# Fitting a nanobody to an MPN domain, one side chain at a time

A greasy patch ringed by acids poses an awkward chemical problem. A binder has to cover the exposed hydrocarbon, but in doing so it approaches carboxylates that are costly to strip of water. This site, on an MPN domain-containing protein from unclassified Chloroflexota, combined the two: a helix displaying methionine, phenylalanine and leucine, with glutamates and aspartates close by.

Target sequence: MGKLIIPIDIATKVLGYVKEKFPEESCGLLAGFDNKVTIEIPITNQLHSPIKYFMDPMELFKALEKIETLKLDLLGIFHSHPKGPPRPSETDIKEFLYPEVATIICYPESNNWKMKAFLIEHDCYTEMELVIG

Starting nanobody: QVQLVESGGGLVQAGGSLRLSCAASGSIVGQSLQGWYRQAPGKQRELVATILSKESTEYADSVKGRFTISRDNAKNTVYLQMNSLKPEDTAVYYCRHLYIRPRKIQHYWGQGTQVTVSS

Computed backbone of the complex, before any changes:
């Protein structure tokens, strides 16, 4: 099980985006090489809900095309839990379709936003090492 | 390899309907997303409809309410039902499949099918 590396500038952009969308859950994709993220692609949560997310299908399709055109890997899918907890929900686990792609949960802690990474496999999850630098 | 074959295009009068089909063959593995694009003469290719599942479809504003995308997984075929056709819908229509394997995205295009809507 590898680690995920997110440069500080990209992590800042993702956390800024999810904070801006509060109290709705927000979401998007992370792409790069060799487990190092090089680009974040925010995607509209079609549900506009504080407790559930569903990526807009038109935006998702275009985002996947962009990742392919840039010859990058899909490294992660992020979404926010505005009220916590900082772990995948039962719904996240049951509906996850992308084995080997990390799930990044963005969550508030005090006045700050933080993120954790997980791998979801077969109705369970394990926390993945996340390096922000 | 995956190959995509479109069918169902043709000439139709304004207000009419057509149903496009996109049959996929070959080694189909992984999660897939399907979409329909169109390209009118002298214009950029545009994405008009996408499908992730029976309940997860989306459309460009210009076709919303008139076009319906659907999928038959048993036949590996994606459909585009086009109703209330307008002359501005005249274009070559292409299907596109995106596959995610494990983290790589692989894409395929069909050869295109002409749709011409006369007034």
């Amino acid at each position: 099980m590898g680690k995920l590396i997110i440069p500080i500038d990209i992590a800042t952009k993702v956390l800024g985006y999810v904070k801006e969308k509060f109290p709705e859950e927000s979401c998007g994709l992370l792409a790069g090489f060799d487990n190092k993220v090089t680009i974040e692609i925010p995607i509209t949560n079609q549900l506009h809900s504080p407790i559930k997310y569903f990526m807009d299908p038109m935006e998702l399709f275009k985002a996947l095309e962009k990742i392919e055109t840039l010859k990058l890997d899909l490294l992660g899918i992020f979404h926010s839990h505005p009220k916590g907890p900082p772990r995948p929900s039962e719904t996240d686990i049951k509906e996850f379709l992308y084995p080997e792609v990390a799930t990044i949960i963005c969550y508030p802690e005090s006045n700050n936003w933080k993120m954790k990474a997980f791998l979801i496999e077969h109705d369970c999850y394990t926390e993945m090492e996340l390096v922000i630098g | 390899q995956v190959q995509l074959v479109e069918s169902g295009g043709g000439l139709v009068q304004a207000g009419g309907s057509l149903r496009l089909s996109c049959a996929a063959s070959g080694s189909i593995v992984g999660q897939s997303l399907q979409g329909w694009y169109r390209q009118a003469p002298g214009k950029q290719r545009e994405l008009v409809a996408t499908i992730l599942s029976k309940e997860s479809t989306e459309y460009a504003d210009s076709v919303k309410g008139r076009f319906t995308i659907s999928r038959d997984n048993a036949k590996n075929t994606v459909y585009l039902q086009m109703n209330s056709l307008k002359p501005e819908d005249t274009a070559v229509y292409y299907c596109r499949h995106l596959y995610i394997r494990p983290r790589k995205i692989q894409h395929y295009w069909g050869q295109g099918t002409q749709v011409t809507v006369s007034s």

Every structure here, like every gain, loss or tie, was computed rather than measured. Residues are numbered sequentially along each chain, not by an antibody scheme.

In the starting model, the nanobody's L33, L47, T50 and L98 gathered around target F61, while its Y37 and R96 made polar contacts with target E65. CDR2 lay near target P57 and M58, and CDR3 reached across the helix to the strand carrying target D73 and L74. A script chose each mutation and applied it to the template, meaning the best design so far.

## 1. L to R at position 98

Changing L to R at position 98, in CDR3, was predicted to diminish binding sharply. The leucine had rested against target F61 and E65, whereas the arginine could not be placed reliably. Despite the nearby glutamate, putting a charge against the phenylalanine ring was probably costly. The leucine stayed.

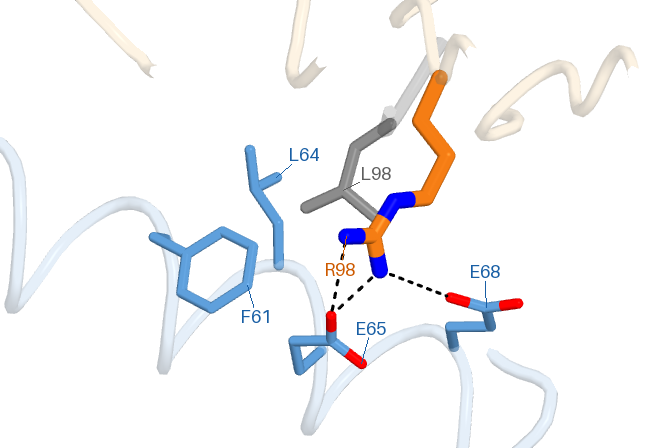
L to R at position 98, with the old side chain in gray, the new one in orange, and target F61, L64, E65 and E68 in blue. Only one of the repeated predictions is pictured each time, with dashes for its possible hydrogen bonds; a bond that most other predictions lack is treated as absent in the text.

## 2. I to W at position 100

Predicted affinity decreased with I to W at position 100, also in CDR3, and the mutation was dropped. The isoleucine had nestled among target L64, L74 and Y98. Tryptophan's placement was uncertain, so a clash can only be inferred, but its broad ring may have been too large for that space.

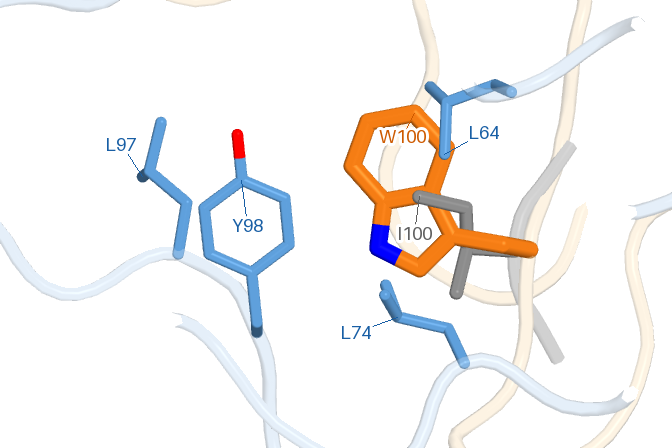
I to W at position 100, beside target L64, L74, L97 and Y98.

## 3. E to A at position 58

In CDR2, E to A at position 58 was predicted to boost binding. The glutamate had hydrogen-bonded to target Q46, but it also sat near the negative charge of target D56. Alanine gave up the bond while still touching target P57 and M58, and binder L52 lost contact with target L60. Removing a charged, polar group from this spot apparently outweighed those losses. A58 entered the template.

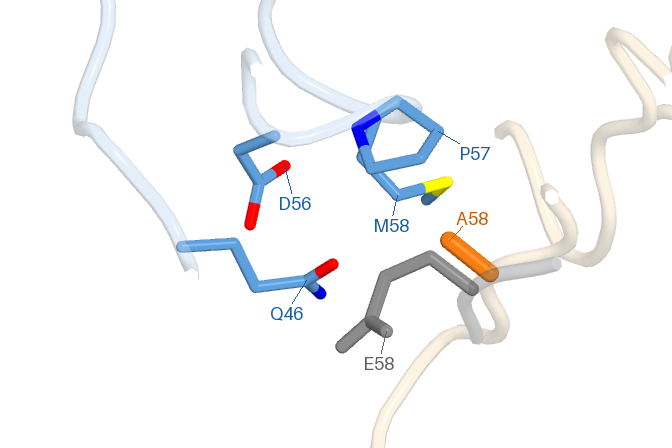
E to A at position 58, with target Q46, D56, P57 and M58.

## 4. A to N at position 58

The design with A to N at position 58 ranked lower, so alanine remained. Asparagine still met target P57 and M58, but binder T50 lost its packing against target P57, as did binder L98 against target E65. Since asparagine is neutral, charge alone could not explain this position's preferences. A small nonpolar group seemed to suit the proline and methionine better.

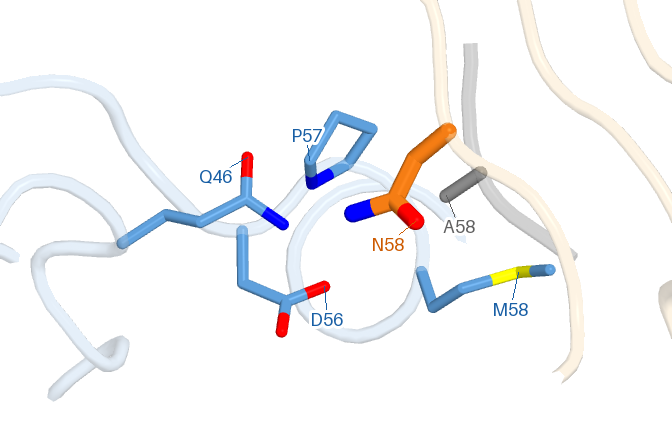
A to N at position 58, with target Q46, D56, P57 and M58.

## 5. L to Y at position 98

Predicted binding was weaker after L to Y at position 98. Tyrosine kept leucine's contacts with target F61 and E65, reached target L64, and hydrogen-bonded to the E65 backbone. Meanwhile, binder I105 lost contact with target E68. Accommodating the ring may have cost more than the added interactions returned, and the template kept leucine.

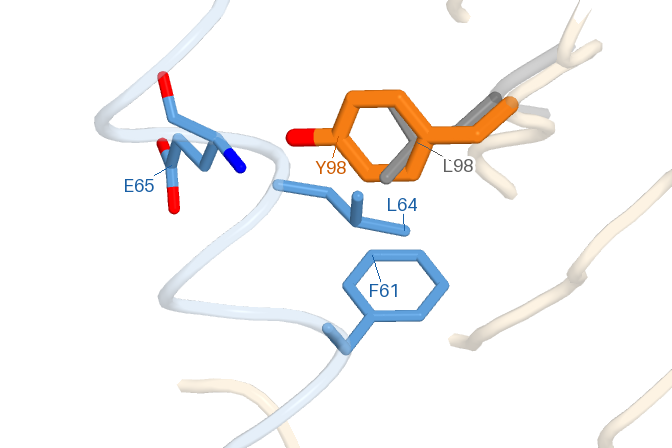
L to Y at position 98, against target F61, L64 and E65.

## 6. I to P at position 105

Mutating I to P at position 105, in CDR3, was predicted to destabilize the complex. Isoleucine had spanned target L64, I67 and E68, but proline no longer reached E68. Binder L98 also traded target E65 for L64. Proline's shorter reach or its restricted backbone could have been responsible, and the mutation was discarded.

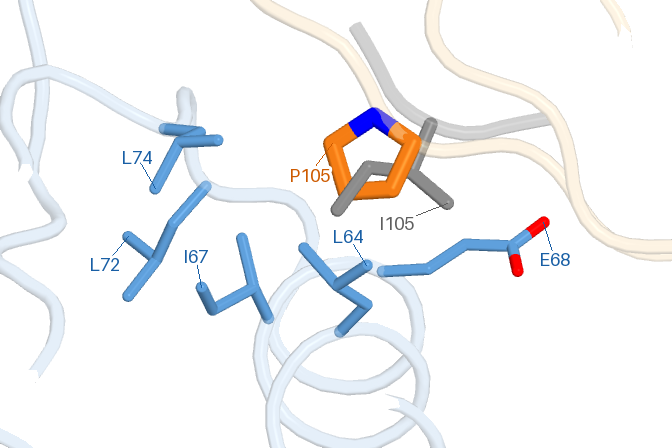
I to P at position 105, near target L64, I67, E68, L72 and L74.

## 7. K to R at position 104

Predicted affinity was essentially unchanged by K to R at position 104. This CDR3 lysine had lain against target D73 and formed a salt bridge with it. Arginine preserved the bridge without the packing, suggesting that the positive charge mattered more than the group carrying it. The template retained lysine.

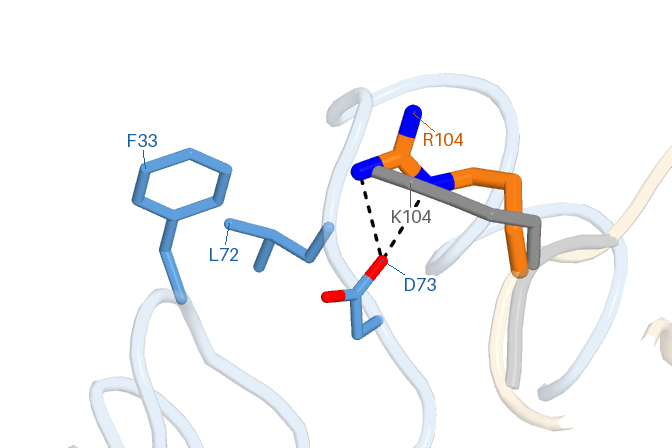
K to R at position 104, with target F33, L72 and D73.

## 8. H to A at position 107

Changing H to A at position 107, late in CDR3, was predicted to boost binding greatly. Histidine had both touched and hydrogen-bonded to target E68, and alanine kept only the packing.

The effects spread across the interface. Binder Y37 shifted its packing from target F61 to E65, binder L52 regained target L60, and binder L98 picked up target L64. Binder T50 and R96 stopped packing against target P57 and E65, respectively. The smaller side chain may have let the nanobody settle more comfortably on the helix. A107 joined A58 in the template.

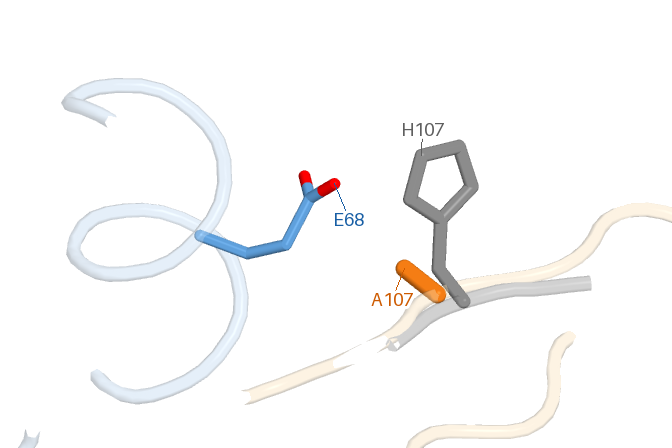
H to A at position 107, next to target E68.

## 9. Q to F at position 31

With Q to F at position 31, in CDR1, the design ranked about level with the template. Both side chains lay against target L97 and Y98, but phenylalanine could not reproduce glutamine's hydrogen bond to the L97 backbone. Binder L52 also slipped off target L60. Extra nonpolar surface perhaps offset these losses, and glutamine stayed.

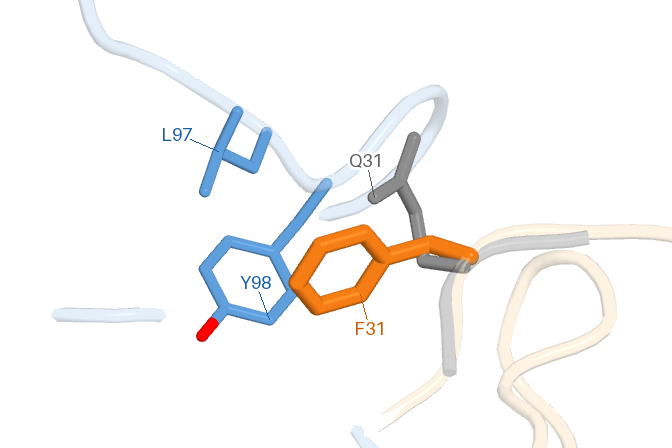
Q to F at position 31, beside target L97 and Y98.

## 10. Y to R at position 59

Predicted binding hardly moved with Y to R at position 59, in CDR2. Tyrosine and arginine each only grazed target M58, which probably explained why such different chemistry mattered so little. The mutation was not carried forward.

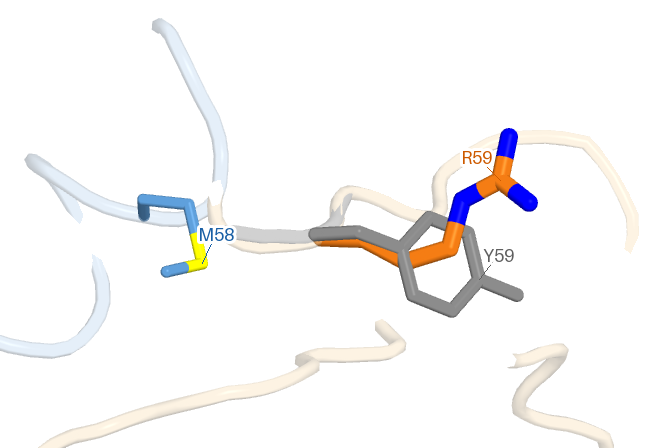
Y to R at position 59, near target M58.

## 11. A to Y at position 107

Predicted affinity decreased steeply with A to Y at position 107. Tyrosine touched target E68 as alanine had, but several shifts from trial 8 were reversed. Binder Y37 and T50 returned to target F61 and P57, while binder L52 and L98 lost target L60 and L64. With histidine and tyrosine both far behind alanine, bulk here seemed to interfere with the seating of the wider interface. Alanine was retained.

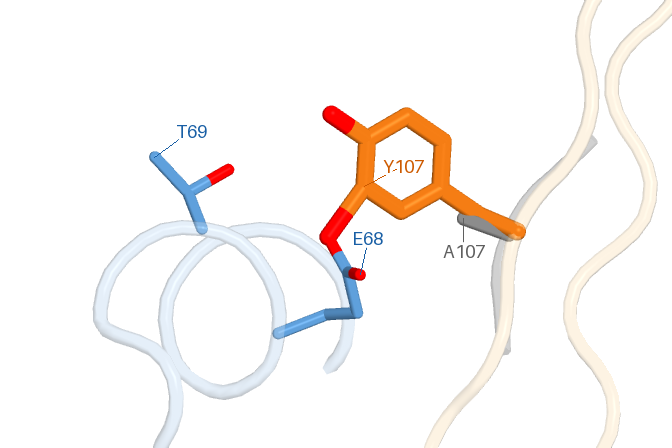
A to Y at position 107, with target E68 and T69.

## 12. L to M at position 98

The mutation L to M at position 98 was predicted to diminish binding. Methionine touched target F61, L64 and E65 just as leucine did, and binder Y37 and T50 gained contacts with target F61 and P57. The contacts therefore did not explain the decline. Leucine, which stayed, may have offered a compact, branched shape that arginine, tyrosine and methionine all lacked.

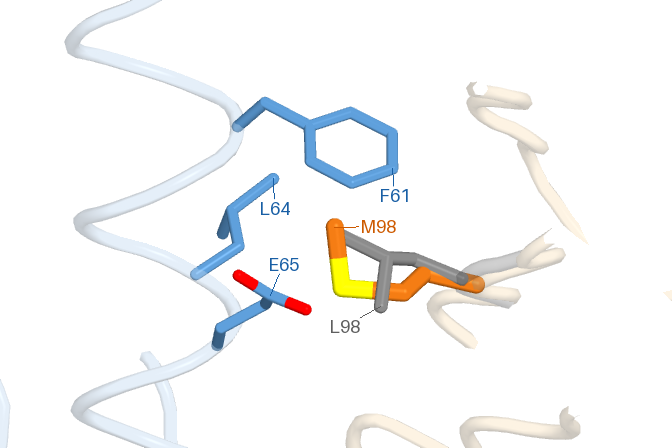
L to M at position 98, against target F61, L64 and E65.

## 13. I to G at position 100

Predicted binding was much weaker with I to G at position 100, and isoleucine was kept. Its contacts with target L64, L74 and Y98 had no lasting replacement from glycine. Binder Q31 also lost target Y98, and binder L98 lost target L64. Together with the tryptophan result, this suggested a space suited to a medium-sized hydrophobic side chain.

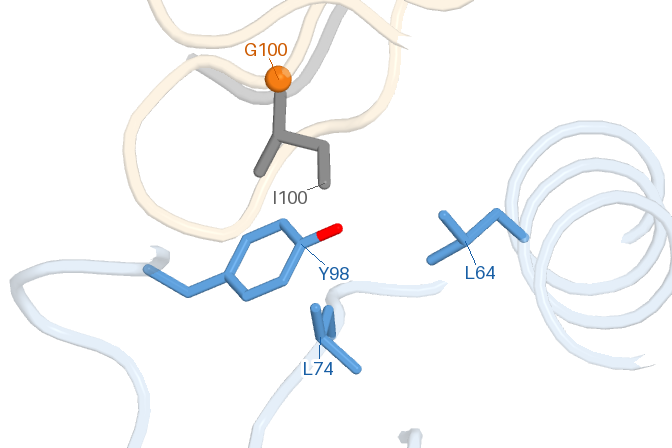
I to G at position 100, among target L64, L74 and Y98.

## 14. P to G at position 102

In CDR3, P to G at position 102 was predicted to stabilize the complex. Proline had leaned on target E100, whereas glycine only brushed target E100 and V101. Next door, binder R103 gained contact with target L75, although binder L33 and L52 both lost target L60. A more flexible backbone may have helped R103 fit along the target strand. G102 was added to the template.

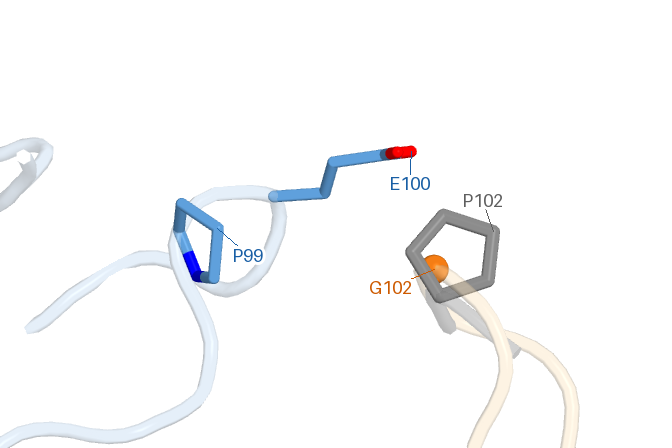
P to G at position 102, near target P99 and E100.

## 15. K to Y at position 54

Predicted affinity held roughly steady with K to Y at position 54, in CDR2. Like lysine, tyrosine hydrogen-bonded to the backbone of target E95 and touched target L97. Its additional packing against E95 brought no clear benefit, so lysine remained.

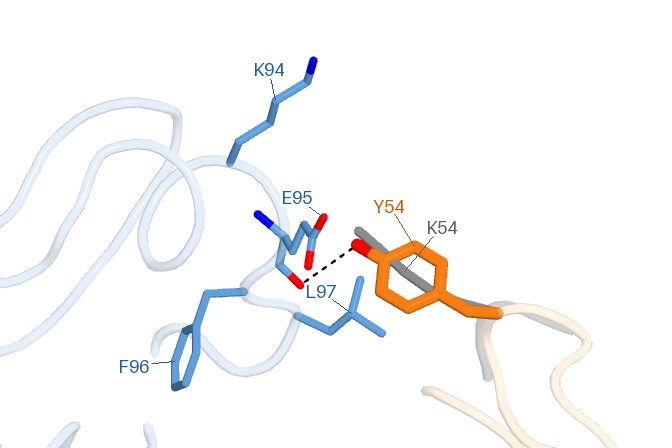
K to Y at position 54, with target K94, E95, F96 and L97.

## The resulting nanobody

The best design carried E to A at position 58, P to G at position 102 and H to A at position 107. It ranked far higher than the starting nanobody, and its interface was predicted with confidence.

Final sequence: QVQLVESGGGLVQAGGSLRLSCAASGSIVGQSLQGWYRQAPGKQRELVATILSKESTAYADSVKGRFTISRDNAKNTVYLQMNSLKPEDTAVYYCRHLYIRGRKIQAYWGQGTQVTVSS

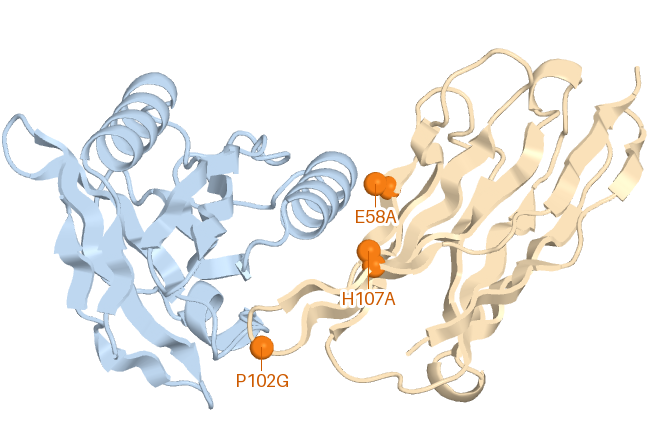
The whole final complex, with the target in pale blue, the nanobody in pale orange, and side chains that differ from the start as orange spheres.

## What this target wants from a binder

The predictions favored close hydrophobic coverage of target F61 and L64 and their neighbors. Binder L98, I100 and I105 outranked every replacement tried, pointing to medium-sized, branched side chains at these positions. Binder L33, L47 and T50 completed the modelled core, though they were never varied.

Around that core, the model paired binder Y37 and R96 with target E65, and binder R103 with target N35 and the backbone of target L74. These also went untested. Opposite target D73, lysine and arginine served about equally at binder position 104, and positions 31, 54 and 59 each tolerated the substitution tried.

Elsewhere, the predictions favored small residues on the binder: alanine at 58 near target D56 and P57, glycine at 102 within CDR3, and above all alanine at 107 opposite target E68. They disfavored charge or a ring at 98, an oversized or missing side chain at 100, proline at 105, glutamate or asparagine at 58, and rings at 107. On this surface, predicted binding appeared to depend more on side chains fitting their space than on additional hydrogen bonds.